The target is ribonuclease VapC from Pseudomonadota.

Target sequence: MSLFMLDTNMASYVIKGNPPEVRARLAALPMDNIVVSVVTQAELLYGLARKGHPAAFARLIREFLLRVQVLPWDSDTATAYGDLRATCAASGITLGALDMMIAAHALAAKATLVTHDKAFSLIPNDALAIEDWIEQRT

Starting minibinder sequence: GREERVQRRLEEFAGDIRRLREDFLARLAAAGGDPRRRAAIEKHYREHLLIYEIHIRGVEEADEEELDLME

Predicted complex (target, then binder):
């Protein structure tokens, strides 16, 4: 089935339950199809540590991560990363290092990357499917 | 203020749970006696209900600023 990899910001929206558009899109999908990179797990855990490990927040992150699949960043992903980074560099496209790792992870997992960050749309790679679950305001 | 925003969000989640329940009951009725379809429908309902429980806990127990991880 189709996998949907949430980037870190989108995972944060899912945890918060806001905005309503994200809740609606999530509710339409089997939870088995929802994945996150271990890189996103690392970023969520950094956010928790930076705030001093508030207990309620720690519990929400733990419970969220139990309900989705956390995918390891392995050597197949590393191959996809090398190719993706080289392509972006040749095209003058700049992403943050962790964002590049997440995009490569979506490619390696054959998942649709779910993000509101338009920088991912600049990636010159037809194999990367991208969705934005947040409506654009006019 | 803040109490009004929390109440509004709790009411939104309650509405979403009612919609999820209505969809669940409608899908069960359409599935008839097929045990694999019924099990998938029940799994979908249970899993998403757990996500709404996370949302409610977050609104009741966590500061919205604490939930902003990207700052």
């Amino acid at each position: 089935m189709s996998l949907f990899m949430l980037d870190t910001n989108m995972a944060s929206y899912v945890i918060k339950g806001n905005p309503p558009e994200v809740r609606a899109r999530l509710a339409a999908l089997p939870m088995d199809n929802i994945v996150v990179s271990v890189v996103t797990q690392a970023e969520l855990l950094y956010g928790l540590a930076r705030k001093g490990h508030p207990a309620a927040f720690a519990r929400l992150i733990r419970e969220f991560l139990l309900r989705v699949q956390v995918l390891p960043w392995d050597s197949d992903t590393a191959t996809a990363y090398g190719d993706l980074r080289a392509t972006c560099a040749a095209s003058g496209i700049t992403l943050g290092a962790l964002d590049m790792m997440i995009a490569a992870h979506a490619l390696a997992a054959k998942a649709t990357l779910v993000t509101h960050d338009k920088a991912f749309s600049l990636i010159p790679n037809d194999a990367l499917a991208i969705e934005d679950w947040i409506e654009q305001r006019t | 203020g803040r109490e009004e925003r929390v109440q509004r969000r709790l009411e939104e989640f309650a509405g979403d749970i009612r919609r999820l329940r209505e969809d669940f009951l409608a899908r069960l009725a359409a599935a008839g006696g097929d045990p694999r379809r019924r099990a998938a429908i029940e799994k979908h309902y249970r899993e998403h209900l757990l996500i709404y429980e996370i949302h409610i806990r977050g609104v009741e127990e966590a500061d919205e600023e604490e939930l902003d991880l990207m700052e």

All structures and binding outcomes described here are computed predictions, not laboratory measurements.

## Mutant 1: R57A

The swap R57A, in binder helix 2, is predicted to diminish binding. Arg57 only grazes the target's Arg59 and Glu63, and the alanine mutant cannot be placed reliably on the target. Such faint contacts do not explain the loss. The starting design remains the current lead.

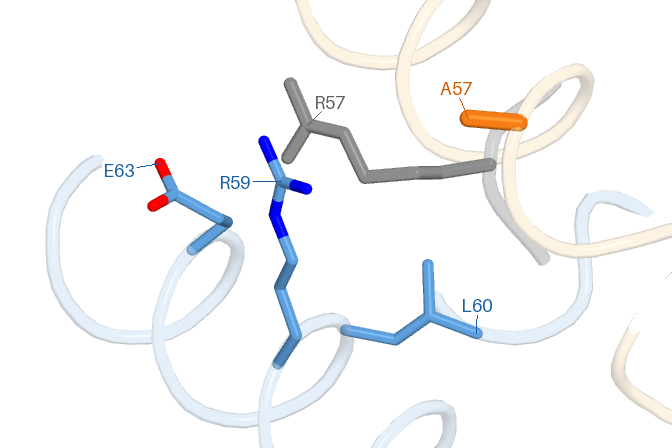
R57A is shown with the old side chain in gray, the new one in orange, and target residues Arg59, Leu60 and Glu63 in blue. In every panel, a dashed line is a polar contact in that particular model; the text goes by what most predictions agree on, which may be fewer bonds.

## Mutant 2: E61A

Also in helix 2, E61A leaves predicted affinity about the same. Glu61 forms a salt bridge with target Arg59, whereas alanine merely brushes target Ala56. The charge pair seems to contribute little, and the swap is not kept.

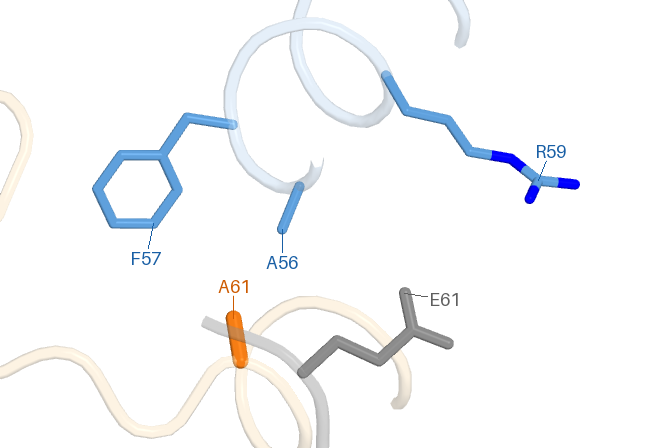
E61A beside target Ala56, Phe57 and Arg59.

## Mutant 3: E71Q

No real change in binding is expected from E71Q, at the binder's C-terminus. Glutamate and glutamine both only skim target Arg50, so the charge probably matters little. The current lead stands.

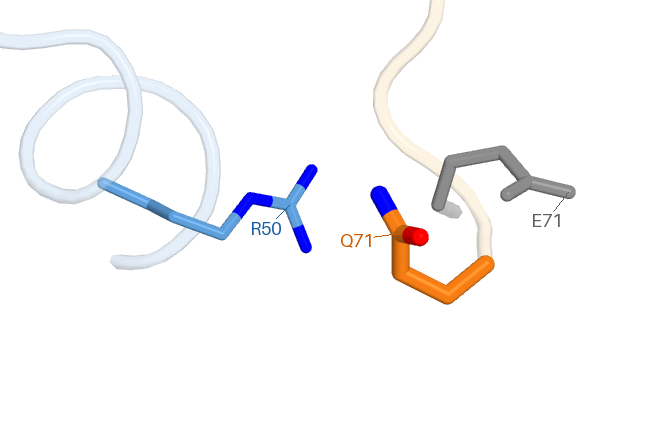
E71Q beside target Arg50.

## Mutant 4: M70N

In helix 3, M70N is expected to reduce affinity. Met70 rests against target Asn9, while the mutant has no dependable bound model. A short polar amide may be unable to reproduce methionine's flexible packing, and Met70 stays.

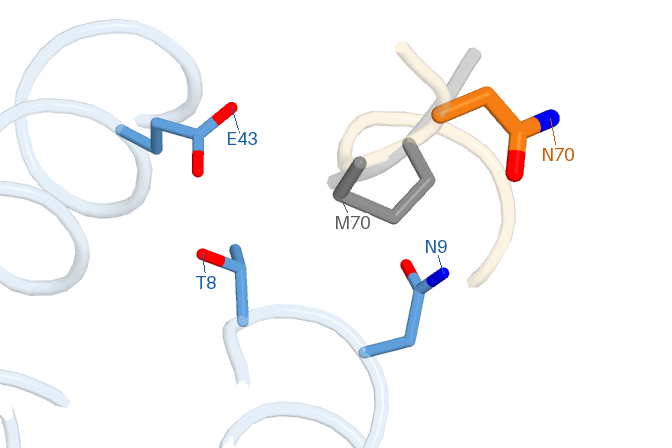
M70N near target Thr8, Asn9 and Glu43.

## Mutant 5: F13Y

F13Y, in helix 1, is predicted to boost binding. The ring still lies against target Arg23, and its new hydroxyl hydrogen bonds to the backbone of target Gly17. That bond may help in this setting, although binder His55 loses contact with Arg23. This mutant becomes the current lead.

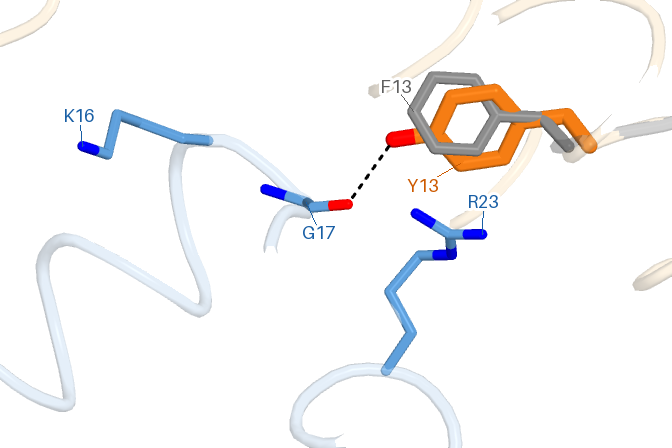
F13Y with target Lys16, Gly17 and Arg23.

## Mutant 6: G58A

The helix 2 swap G58A is expected to enhance affinity greatly. Glycine hardly reaches target Leu60, but alanine sets a methyl group against it, and alanine also generally stabilizes helices.

The binder shifts as well. Its His55 meets Leu60, and its Glu66 hydrogen bonds to the backbone of target Ala55 and Ala56. Meanwhile, binder Tyr13 loses its bond to target Gly17, and binder Leu67 leaves target Lys16 and Phe57. The gain may therefore reflect both the methyl group and the new seating. Ala58 joins Tyr13 in the current lead.

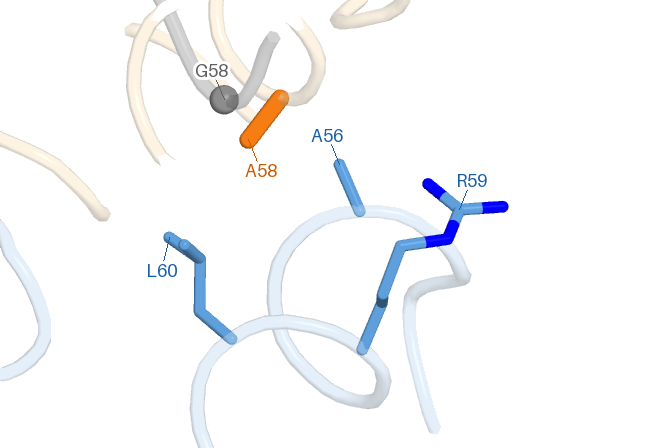
G58A with target Ala56, Arg59 and Leu60.

## Mutant 7: A58L

At the same position, A58L is predicted to diminish binding sharply. Leucine touches target Arg59 as well as Leu60, but binder Ile54 loses target Arg67, and binder His55 loses target Val14 and Gly17. The larger side chain probably props the helix away from the surface. Ala58 is retained.

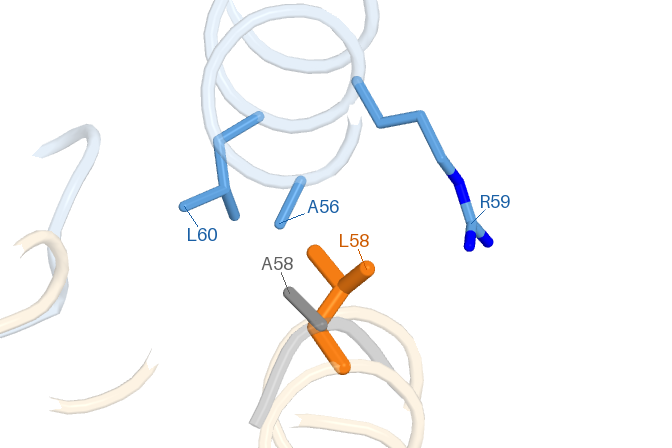
A58L with target Ala56, Arg59 and Leu60.

## Mutant 8: R9N

R9N, in helix 1, is expected to reduce affinity substantially. Arg9 hydrogen bonds to the backbone of target Lys16, whereas asparagine, apparently too short, just grazes target Asn18. Binder Glu47 also loses a hydrogen bond to target Met31, and binder Ile54 parts from target Arg67. The current lead keeps Arg9.

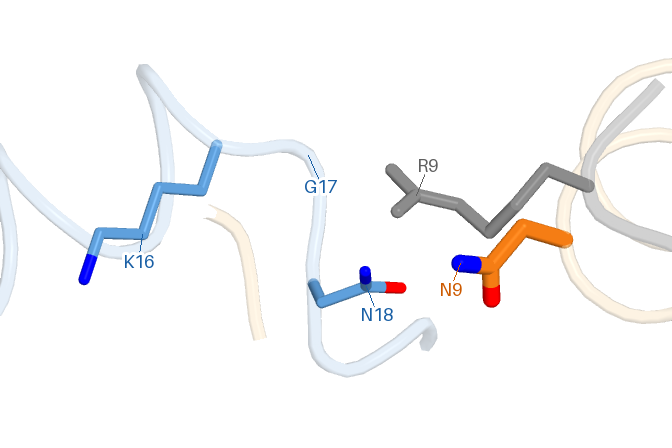
R9N near target Lys16, Gly17 and Asn18.

## Mutant 9: I51A

A large reduction in affinity is expected from I51A, in helix 2. Ile51 makes a hydrophobic contact with target Met31. Alanine gives this up and scarcely reaches target Arg67, which also loses contact with binder Ile54. The site appears to need nonpolar bulk, and Ile51 stays.

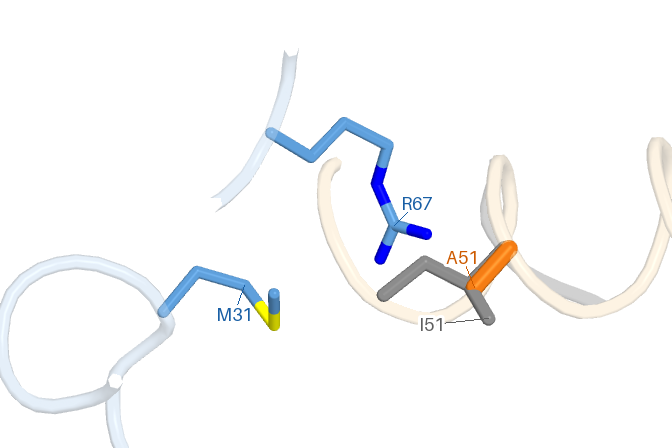
I51A with target Met31 and Arg67.

## Mutant 10: E47Y

One turn earlier in helix 2, E47Y is predicted to diminish binding markedly. Glu47 lies against target Met31 and hydrogen bonds to its backbone, despite sitting near the negative charge of target Asp32. Tyrosine keeps the packing but loses the bond, while binder His48 gains one to the backbone of target Leu26. The bulky ring may fit poorly enough to outweigh any relief from repulsion. The swap is dropped.

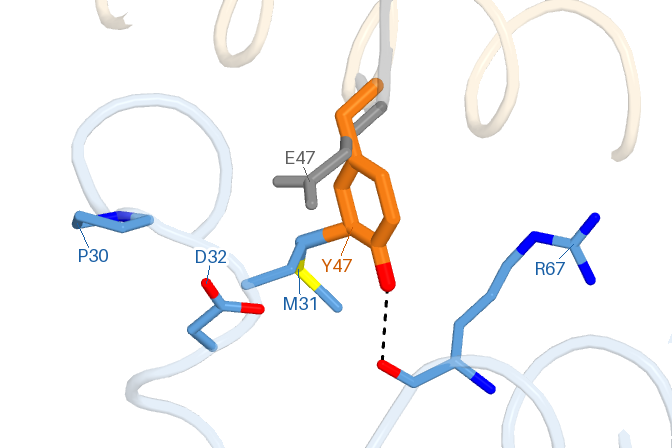
E47Y among target Pro30, Met31, Asp32 and Arg67.

## Mutant 11: H55W

H55W, in helix 2, is expected to enhance affinity. Tryptophan preserves histidine's hydrogen bonds to the backbone of target Val14 and Ile15 and its contact with Gly17, while trading target Leu60 for Arg23 and Leu26. The indole plausibly covers more surface while still supplying a hydrogen bond donor.

Elsewhere, binder Tyr13 regains its bond to target Gly17, and binder Arg9 and Arg57 settle against target Asn18 and Arg59, respectively. The current lead now carries Tyr13, Trp55 and Ala58.

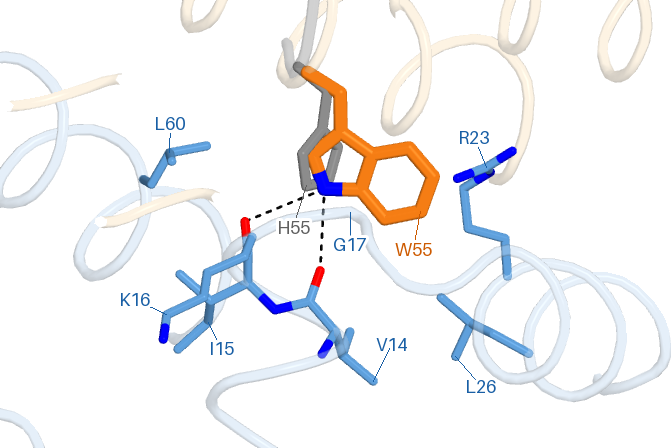
H55W among target Val14, Ile15, Lys16, Gly17, Arg23, Leu26 and Leu60.

## Mutant 12: R57K

Predicted binding is essentially unchanged by R57K. Arg57 leans on target Arg59 despite their like charges, and lysine makes only a glancing contact. Binder Leu50 gains target Arg67, while binder Glu66 loses target Pro54 and Ala55. These changes may offset each other, and the current lead stands.

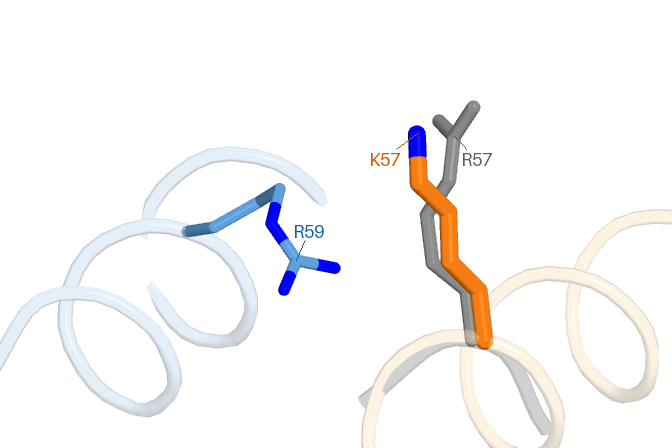
R57K beside target Arg59.

## Mutant 13: E66R

The charge reversal E66R, in helix 3, is predicted to diminish binding. Glu66 nestles against target Pro54 and Ala56 and hydrogen bonds to the backbone of Ala55 and Ala56. Arginine keeps only the Ala56 packing, probably because its side chain cannot accept bonds from backbone amides. Binder Met70 also loses target Leu60, although binder Leu50 and Ile51 gain target Arg67. Glu66 is kept.

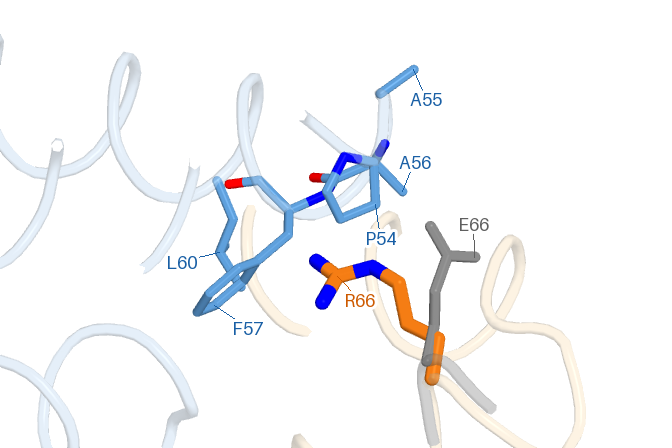
E66R near target Pro54, Ala55, Ala56, Phe57 and Leu60.

## Mutant 14: R57L

With R57L, affinity is expected to hold steady. Leucine retains the contact with target Arg59 and removes the pairing of positive charges, which suggests that this repulsion costs little. The swap is not adopted.

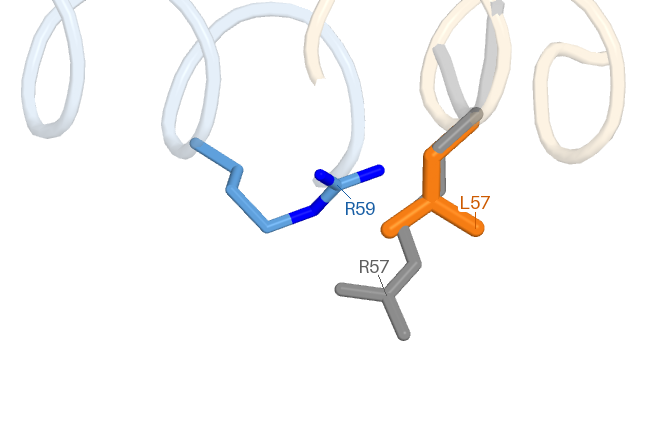
R57L beside target Arg59.

## Mutant 15: Y13F

The reversion Y13F has little effect on predicted binding. Phenylalanine still lies on target Arg23 but cannot hydrogen bond to target Gly17. Binder Arg9 leaves target Asn18 and nears Arg23, while binder Leu50 and Ile51 gain target Arg67. The hydroxyl favored earlier now seems dispensable, a reminder that a swap's value depends on its background. Tyr13 remains in the current lead.

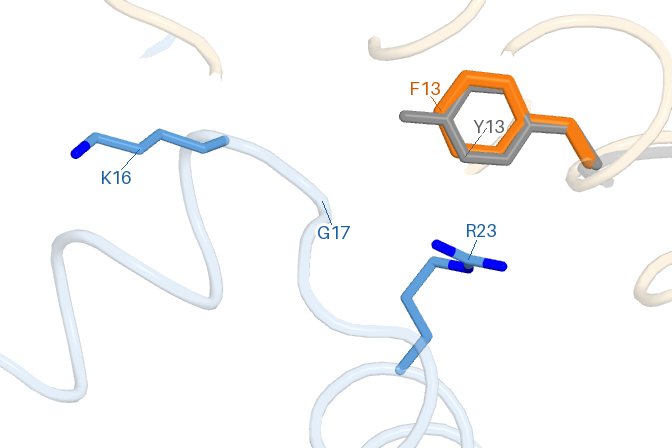
Y13F with target Lys16, Gly17 and Arg23.

## Mutant 16: E47D

E47D is expected to leave affinity much as it is. Like glutamate in the current lead, aspartate touches target Met31 and sits near target Asp32, so either acid seems to fit. New contacts from binder His44 to target Leu29, and from binder Leu50 and Ile51 to target Arg67, bring no clear benefit. Glu47 stays.

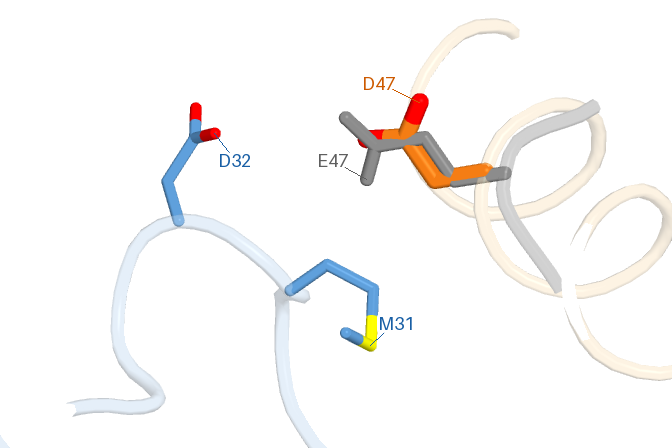
E47D beside target Met31 and Asp32.

## Mutant 17: Y13Q

Y13Q is predicted to diminish binding severely. Glutamine loses the bond to target Gly17 and most of the contact with target Arg23, and binder Arg9 again moves from target Asn18 toward Arg23. Gains by binder Ile51 and Glu66, at target Arg67 and Phe57 respectively, do not compensate. Since phenylalanine is tolerated, the missing aromatic ring is the likely cause. The swap is discarded.

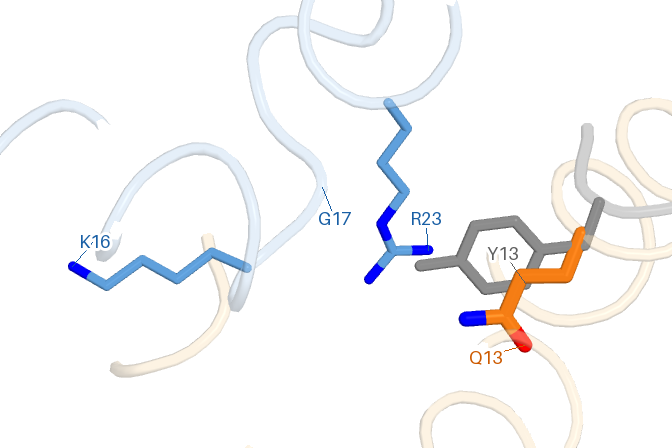
Y13Q with target Lys16, Gly17 and Arg23.

## Mutant 18: R57W

No appreciable shift in affinity is expected from R57W. Tryptophan keeps arginine's contact with target Arg59 and adds target Ala56, while binder Leu50 and Tyr52 gain target Arg67 and Arg23, respectively. Extra contacts alone evidently do not ensure a better prediction, and the current lead is unchanged.

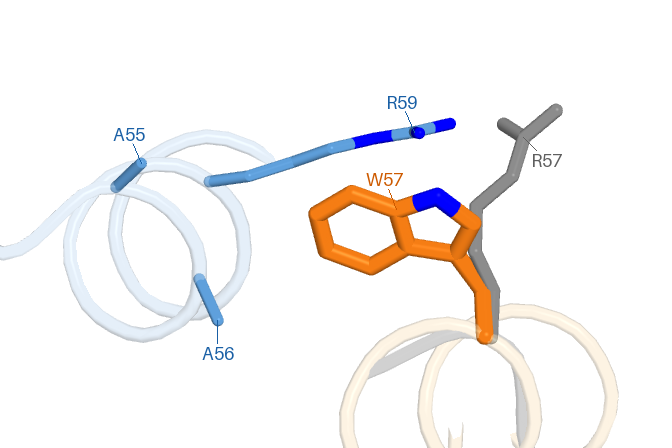
R57W near target Ala55, Ala56 and Arg59.

## What VapC wants from a binder

The best design combines F13Y, H55W and G58A, which together are predicted to boost binding greatly over the start.

Final sequence: GREERVQRRLEEYAGDIRRLREDFLARLAAAGGDPRRRAAIEKHYREHLLIYEIWIRAVEEADEEELDLME

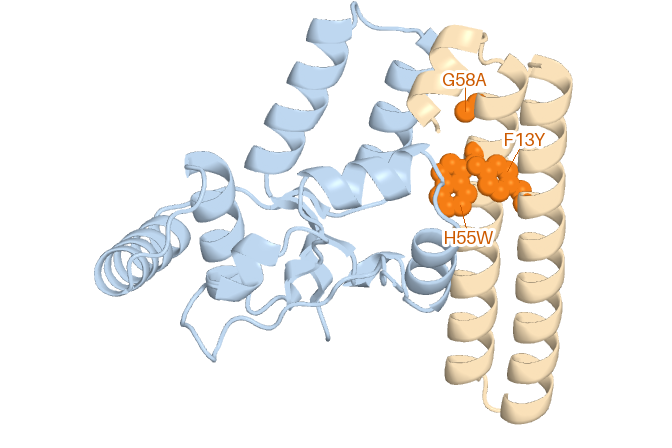
The final complex shows the target in pale blue, the binder in pale orange, and side chains that differ from the start as orange spheres.

The predictions favor aromatic rings around target Gly17 and Arg23: tyrosine or phenylalanine at binder position 13, and tryptophan at 55. They also favor side chains that reach the target's backbone, with a long donor such as arginine at binder position 9 and an acceptor such as glutamate at 66.

Hydrophobic size appears to need matching to each site. Target Met31 favors isoleucine over alanine at binder position 51, while target Leu60 favors alanine over both glycine and leucine at 58. Methionine is preferred to asparagine at binder position 70, and either acid to tyrosine at 47. The final model also has binder His48 against target Leu26, Ala27 and Met31, with salt bridges from binder Glu12 and Asp16 to target Arg23 and from binder Lys43 to target Asp32, although no mutant tests these.

Binder positions 61 and 71 tolerate losing their charge. Position 57 accepts varied larger side chains, though alanine is disfavored in the starting design. Above all, the predictions argue against shortening binder Arg9 or Ile51, removing the ring at 13, or adding bulk at 47 or 58.